# Mutating a minibinder against a DUF3343 protein

The target is a DUF3343 domain-containing protein from a Christensenellaceae bacterium: MKEELSLVIAFDATSDAFAAEDVFRQNGLSGRLIPLPESISAGCGLAWRAESNLEKELTDALKSIDITSAHIYYLIL

The starting design is an 86-residue minibinder: PSRSRVEREVREIYREILREFPPPERPAVREIFEENLDSLVRYFRQQLEELERRGEGTRRGYRRARRKLRRKMRSFFYLQLERLDR

This is the structural model for those sequences.
């Protein structure tokens, strides 16, 4: 099984994670919600996993709906 | 829409989803739901306010929003159970 570098976005609340998923899909941005990786100690238990080259697009989308609780990590999953 | 009306709807959706889980898993799903009820209500209320703002406060619009929340809640419960199992 190949492990690869992923962009992971953690959220403080479930509502933020759901709203983020909505806006990412509305903008055609690939990725999915995953259980919060054990290496991340804070958050609502959900994270968004995406290709590592999408940081600008994802952060721009979050900004468009005023999500301020997003925490960005680069992890090998 | 008022918080109490939205919460009632969220609880109805939760009860429908709970029946999909095997009885041994239901206590954990119940705990996950109660821990996240406020956040789920906040999300759904925001969704309903947005659809009303867009002029989509119709029977069809509300039905679509409810179906979306149900899908998200179901997926959320499965993801949280997966996290608790590891």
């Amino acid at each position: 099984m190949k492990e690869e570098l992923s962009l992971v976005i953690a959220f403080d609340a479930t509502s933020d994670a759901f709203a983020a998923e909505d806006v990412f899909r509305q903008n055609g941005l690939s990725g999915r919600l995953i259980p919060l990786p054990e290496s991340i100690s804070a958050g609502c238990g959900l994270a968004w996993r995406a290709e590592s080259n999408l940081e600008k697009e994802l952060t721009d989308a979050l900004k468009s709906i005023d999500i301020t609780s997003a925490h960005i990590y680069y992890l090998i999953l | 829409p008022s918080r109490s009306r939205v919460e009632r709807e969220v609880r109805e959706i939760y009860r429908e989803i709970l029946r999909e889980f095997p009885p041994p898993e239901r206590p954990a799903v119940r705990e996950i739901f109660e821990e996240n009820l406020d956040s789920l209500v906040r999300y759904f209320r925001q969704q309903l306010e947005e659809l009303e703002r867009r002029g989509e406060g119709t029977r069809r619009g509300y039905r679509r929003a409810r179906r979306k929340l149900r899908r998200k809640m179901r997926s959320f419960f499965y993801l949280q159970l997966e996290r608790l199992d590891r």

The site has a helical part, where target F18 lies between polar T14 and S15 and acidic E21 and D22. Beside it is a mostly nonpolar patch of strands and loops, formed by target L33, I34, P35, L36, G45 and L46, with E38 nearby. The binder covers the site with helices 2 and 3.

All structures and binding effects described here are computed predictions rather than measurements. Each variant is made from, and compared with, the best design so far, called the template.

## 1. Y43F

Y43F, in helix 2, sharply reduces predicted binding. In the template, Y43 rests against target S15 and F18 and hydrogen-bonds to D22. Phenylalanine keeps the ring but lacks the hydroxyl, so that bond probably matters, although the variant cannot be reliably placed on the target.

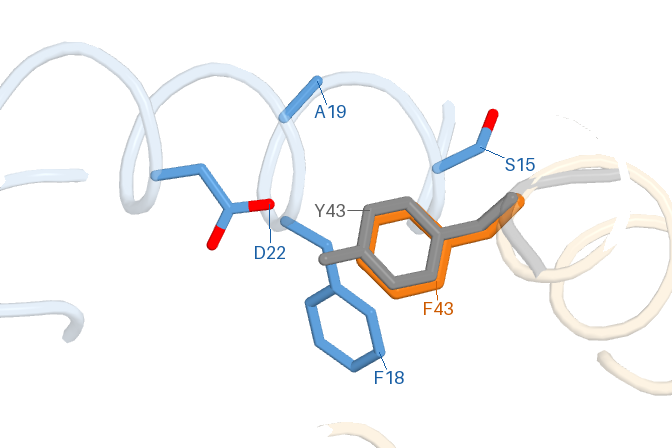
Y43F overlaid on the template's pose, with the old side chain gray, the new one orange and target S15, F18, A19 and D22 blue. In every panel, a dashed line is a polar contact in that particular model; some don't hold up in repeat predictions, and the text doesn't count them.

## 2. Y43V+K72Y

Y43V+K72Y comes out far behind in the prediction. K72, in helix 3, lies against target F18 and forms salt bridges with E21 and D22. Tyrosine cannot supply that charge, and valine lacks both the ring and hydroxyl of Y43. No dependable binding mode emerges, and either mutation could be responsible.

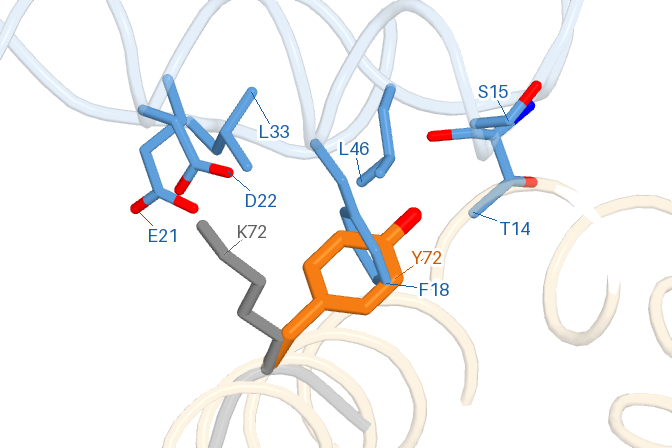
K72Y overlaid on the template's pose, near target F18, E21 and D22.

## 3. Y43N+L79F

With Y43N+L79F, the modelled interface deteriorates badly. L79, in helix 3, nestles among target L33, I34, P35 and L46. Phenylalanine may be too bulky there, and asparagine too short to replace Y43, but the variant's placement is too uncertain to tell.

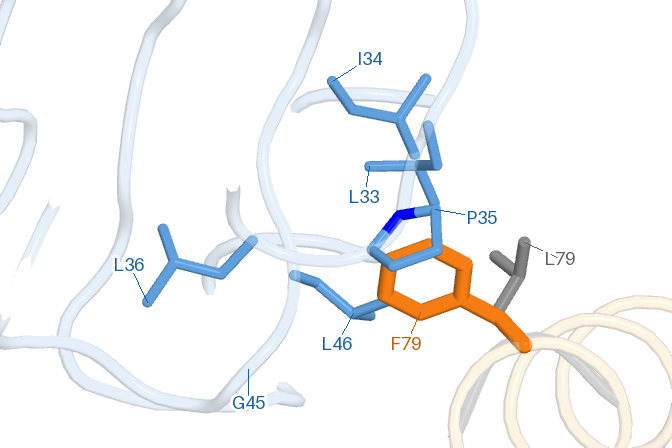
L79F superimposed on the template, beside target L33, I34, P35 and L46.

## 4. Y43F+L79R

Predicted binding is greatly reduced by Y43F+L79R, and no convincing complex forms. Arginine brings a charge to a position facing nonpolar residues, which looks unfavorable. However, Y43F causes a large loss alone, so this says little about L79R.

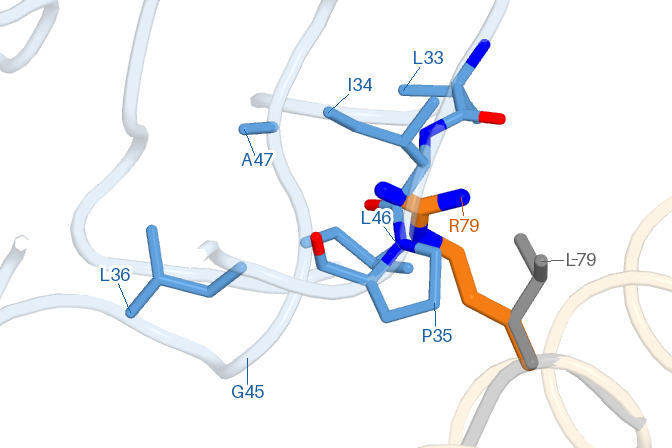
L79R overlaid on the template's pose, near target L33, I34, P35 and L46.

## 5. Y43A+L79H

Y43A+L79H falls far behind the template in the prediction. Alanine removes the side chain that reaches target F18 and D22, while histidine puts a polar ring in place of leucine. Both could contribute, but there is no trustworthy bound structure to check.

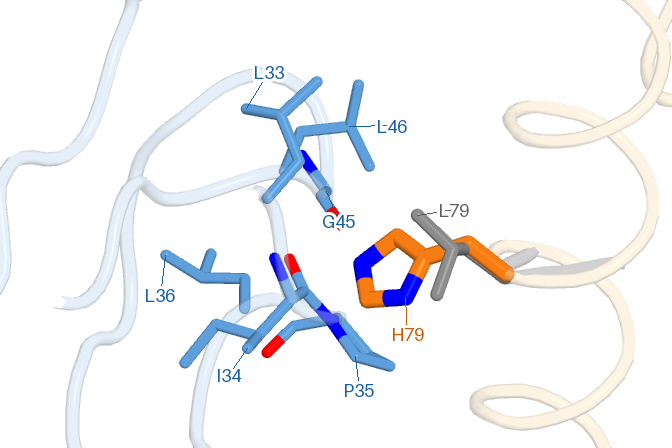
L79H superimposed on the template, beside target L33, I34, P35 and L46.

## 6. S39D

S39D, in helix 2, greatly improves predicted binding. S39 hydrogen-bonds to the backbone of target T14 and S15 and to the S15 side chain. D39 keeps the T14 backbone bond and sits against that residue, while binder R86 gains a salt bridge with target E38.

Aspartate often suits the exposed backbone NH groups at the start of a helix. Serine can too, so the gain may not be purely local. S39D is carried forward.

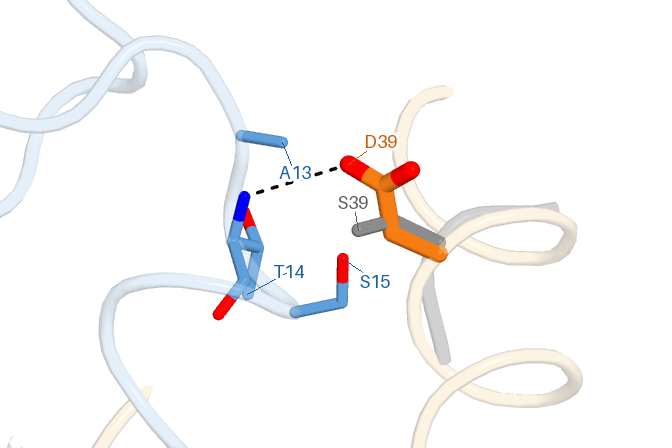
S39D beside target A13, T14 and S15.

## 7. F76L

On the new template, F76L strongly reduces predicted binding. F76, in helix 3, spans both parts of the site by touching target T14, F18 and L46. The smaller leucine may cover too little surface in this background, though its contacts cannot be assigned with confidence.

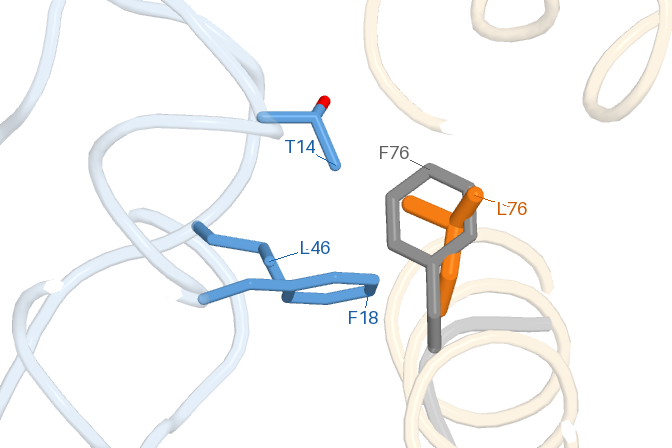
F76L overlaid on the template's pose, with target T14, F18 and L46.

## 8. K72M+L79M

The modelled interface deteriorates severely with K72M+L79M, leaving the binder's position uncertain. Methionine resembles the nonpolar stem of lysine but cannot form salt bridges with target E21 and D22. That is a plausible cause, though a poorer fit at binder position 79 could also contribute.

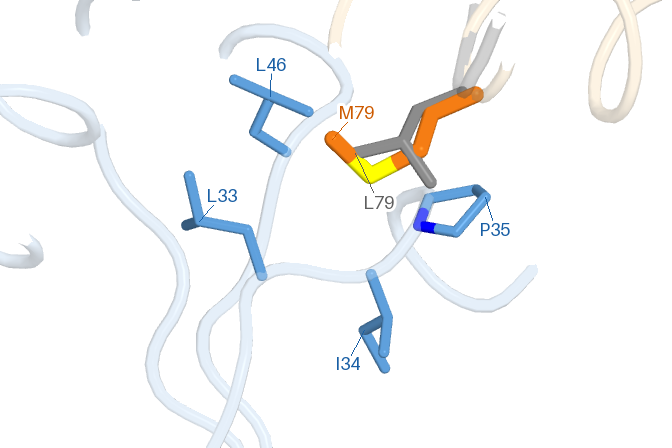
L79M beside target L33, I34, P35 and L46.

## 9. F76Y+L79E

F76Y+L79E comes out far behind in the prediction. Y76 touches target L46 but loses T14 and F18. E79 forms a salt bridge with target R32, yet keeps only P35 of leucine's partners.

Binder Q80, E82 and R83 lose their packing against target G45, P35 and L36, respectively, and binder R71 approaches the like charge of target R25. The new salt bridge apparently cannot offset all this.

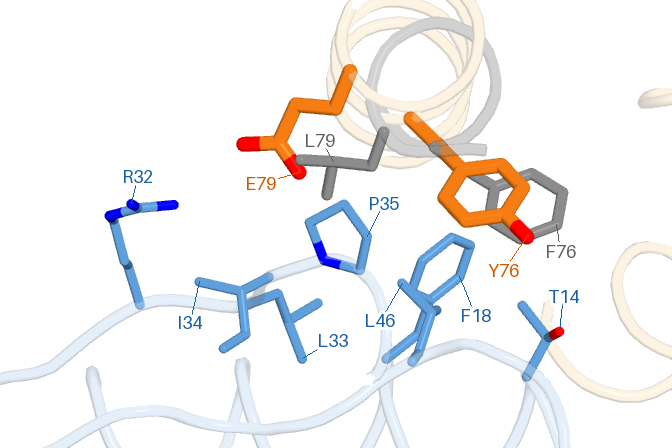
F76Y+L79E with target T14, F18, R32, P35 and L46.

## 10. R83Q+R86E

Predicted binding is reduced by R83Q+R86E, at the binder's C-terminal end. R83 lies against target P35, L36 and G45, whereas Q83 makes only a hydrogen bond to the L36 backbone. R86 bonds to that backbone, touches target P37 and pairs with E38, whereas E86 finds no lasting partner. Binder E82 also leaves target P35. Lost packing and a negative charge near target E38 may both count.

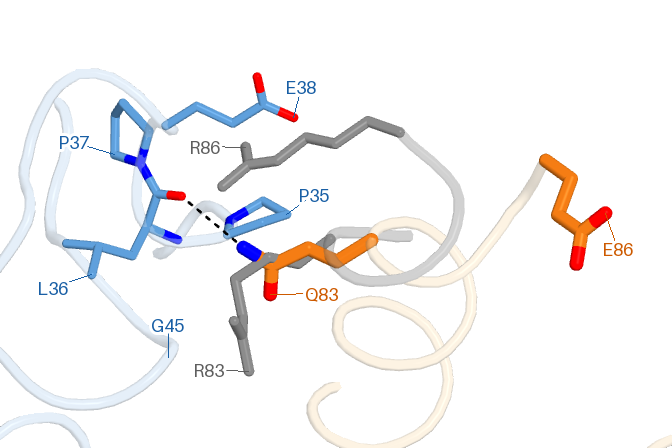
R83Q+R86E beside target P35, L36, P37, E38 and G45.

## 11. R67A

R67A leaves predicted binding essentially unchanged. Neither arginine nor alanine at this helix 3 position makes a stable contact with the target, which probably explains the tolerance. The mutation is not kept.

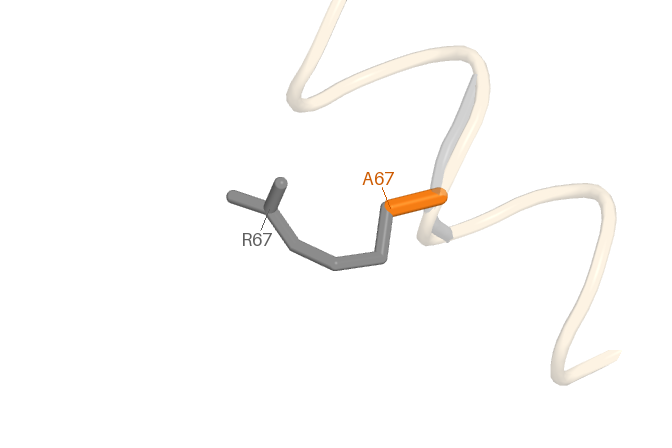
R67A, with no target residue close enough to be drawn.

## 12. V6A+F76L

With V6A+F76L, the modelled interface improves. Position 6, in helix 1, has no lasting target contact before or after. L76 keeps target L46 but gives up T14 and F18. Binder R83 also loses target G45, and binder R86 loses target P37 and the salt bridge with E38.

These contacts do not explain the gain. Since F76L alone is strongly unfavorable, V6A seems to act indirectly, perhaps through how the binder's helices settle together. Both mutations join S39D in the template.

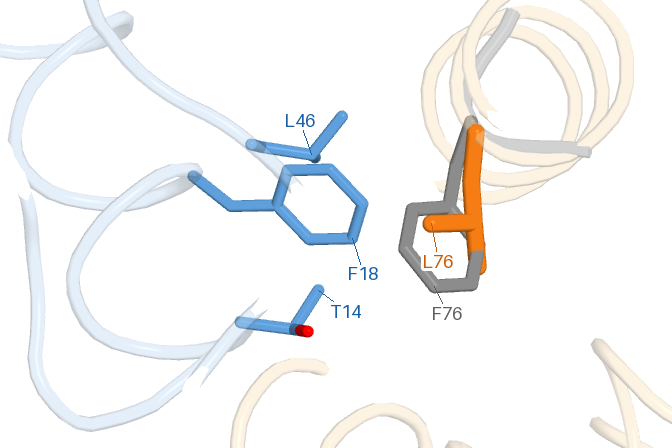
F76L with target T14, F18 and L46.

## 13. D39S+Y43R

D39S+Y43R greatly reduces predicted binding, and no reliable complex emerges. Serine restores the starting residue beside target T14. Arginine could in principle pair with target D22, but lacks the ring that Y43 lays against F18. Losing tyrosine is the likelier cause, given the earlier variants, though this pair does not isolate it.

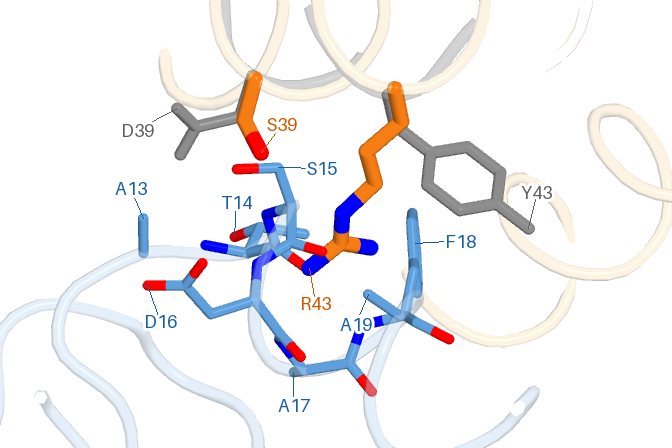
D39S+Y43R overlaid on the template's pose, near target T14, S15 and F18.

## 14. E82R

E82R, in helix 3, lands far behind in the prediction. E82 only touches target P35, which hardly explains so large an effect, and the variant has no dependable placement. Another positive charge near binder R83 and R86 may unsettle the end of the helix.

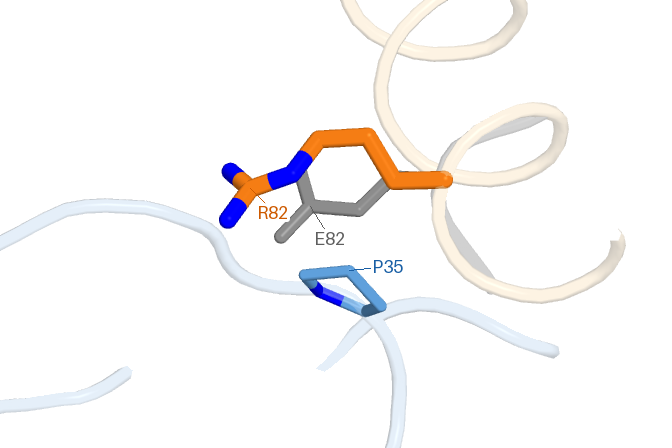
E82R superimposed on the template, beside target P35.

## 15. I17V+D39S

Predicted binding is about the same with I17V+D39S. Position 17, in helix 1, holds no target contact as either residue. S39 preserves aspartate's contacts with target T14 and adds a bond to the S15 backbone, so it appears an adequate substitute here. Neither mutation is kept.

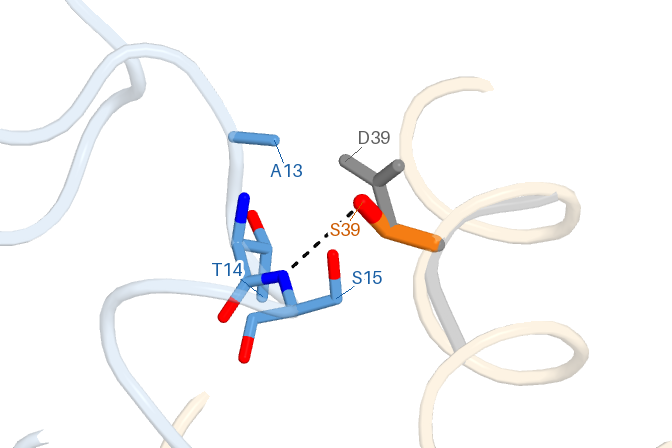
D39S beside target A13, T14 and S15.

## 16. N36H+R83H

The modelled interface deteriorates with N36H+R83H. H36, in helix 2, retains the hydrogen bond to target T14, and H83 still touches target P35. However, binder Q80 and E82 lose their packing against target G45 and P35, respectively, suggesting a looser fit at the end of helix 3. Either mutation could be behind it.

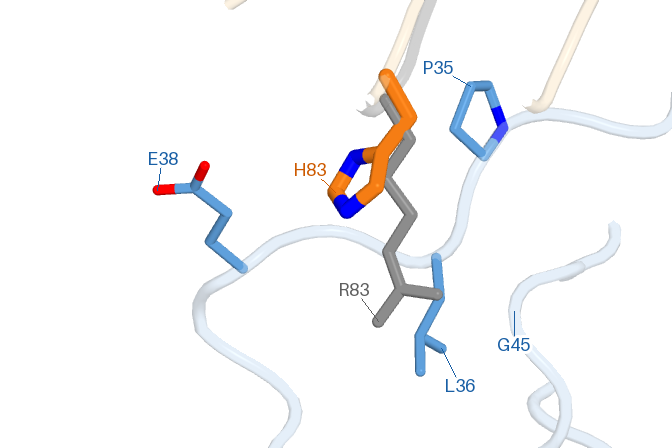
R83H with target P35, L36, E38 and G45.

## 17. Q80N

Q80N, in helix 3, comes out roughly level in the prediction. Q80 touches target G45 and bonds to its backbone, while the shorter N80 only grazes G45 and L46. Binder R83 shifts from target P35 to G45, and binder R86 regains target P37 and the E38 salt bridge, which may compensate. The template keeps Q80.

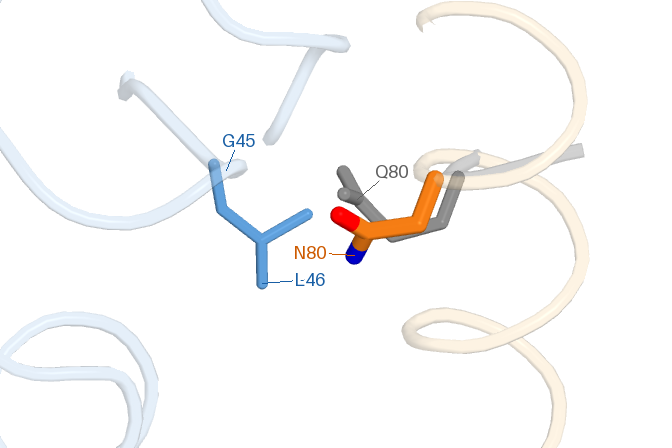
Q80N beside target G45 and L46.

## 18. D39I

Predicted binding drops steeply with D39I, and the bound arrangement becomes uncertain. Isoleucine's branched, nonpolar side chain cannot hydrogen-bond to the target T14 backbone as aspartate and serine do, which probably accounts for the loss.

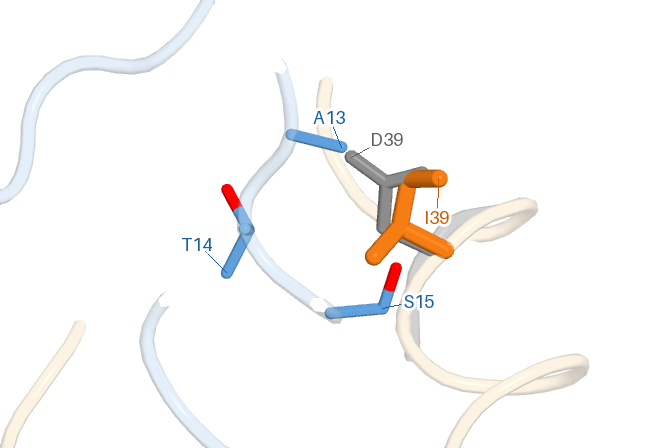
D39I overlaid on the template's pose, near target A13, T14 and S15.

## 19. D39S

D39S alone leaves predicted binding about unchanged. S39 touches target T14 and bonds to the T14 and S15 backbone and the S15 side chain. Aspartate's earlier advantage thus seems to depend on the background, fading once V6A+F76L is present. D39 stays.

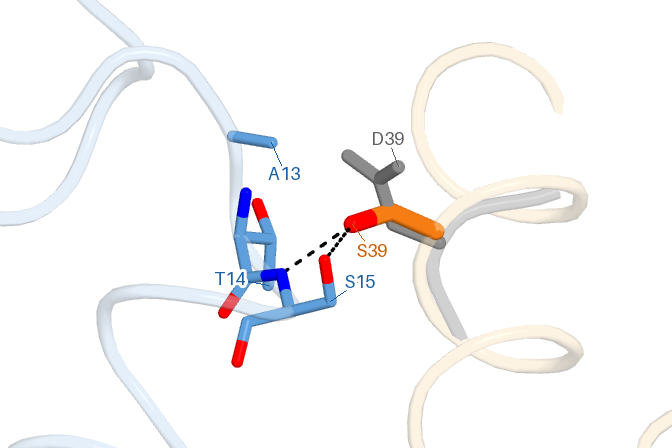
D39S with target A13, T14 and S15.

## What this target wants from a binder

The best design is variant 12, which carries V6A+S39D+F76L and has a confidently modelled interface. It comes out far ahead of the starting design in the prediction.

Final sequence: PSRSRAEREVREIYREILREFPPPERPAVREIFEENLDDLVRYFRQQLEELERRGEGTRRGYRRARRKLRRKMRSLFYLQLERLDR

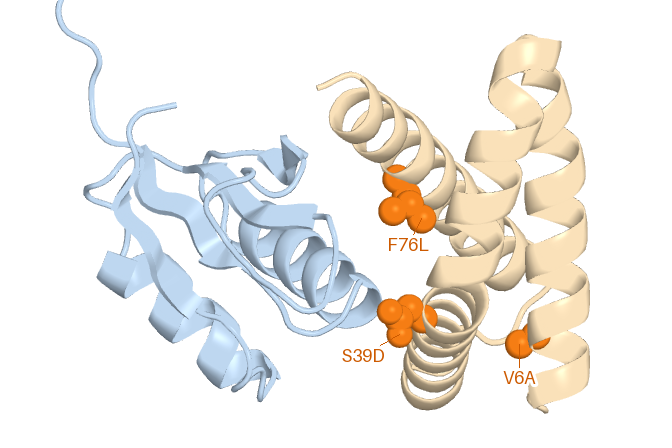
The final complex, with the target pale blue, the binder pale orange and the side chains changed by V6A+S39D+F76L as orange spheres.

On the helical part of the site, the predictions favor side chains that cover target F18 and also reach its acidic neighbors. Binder Y43 and K72 do both, supported by L40 on target F18 and K68 on target D22. The evidence is clearest for Y43, where even phenylalanine is a poor substitute. Near target T14 and S15, they favor small hydrogen-bonding residues: binder N36, and aspartate or serine at 39, but not isoleucine.

On the nonpolar patch, the favored arrangement is binder L79 flanked by a hydrophobic residue at 76, where leucine comes out ahead only alongside V6A. Every variant replacing K72 or L79 falls far behind, though each also carries another mutation. Binder Q80, E82 and R83 line target G45 and P35, and position 80 tolerates asparagine.

The predictions argue against reversing the charge of binder E82 and, less directly, against removing the positive charges at 72, 83 and 86 or trading nonpolar packing for a salt bridge. They also favor rechecking a mutation whenever the template changes, since a binder residue with no target contact can alter its effect.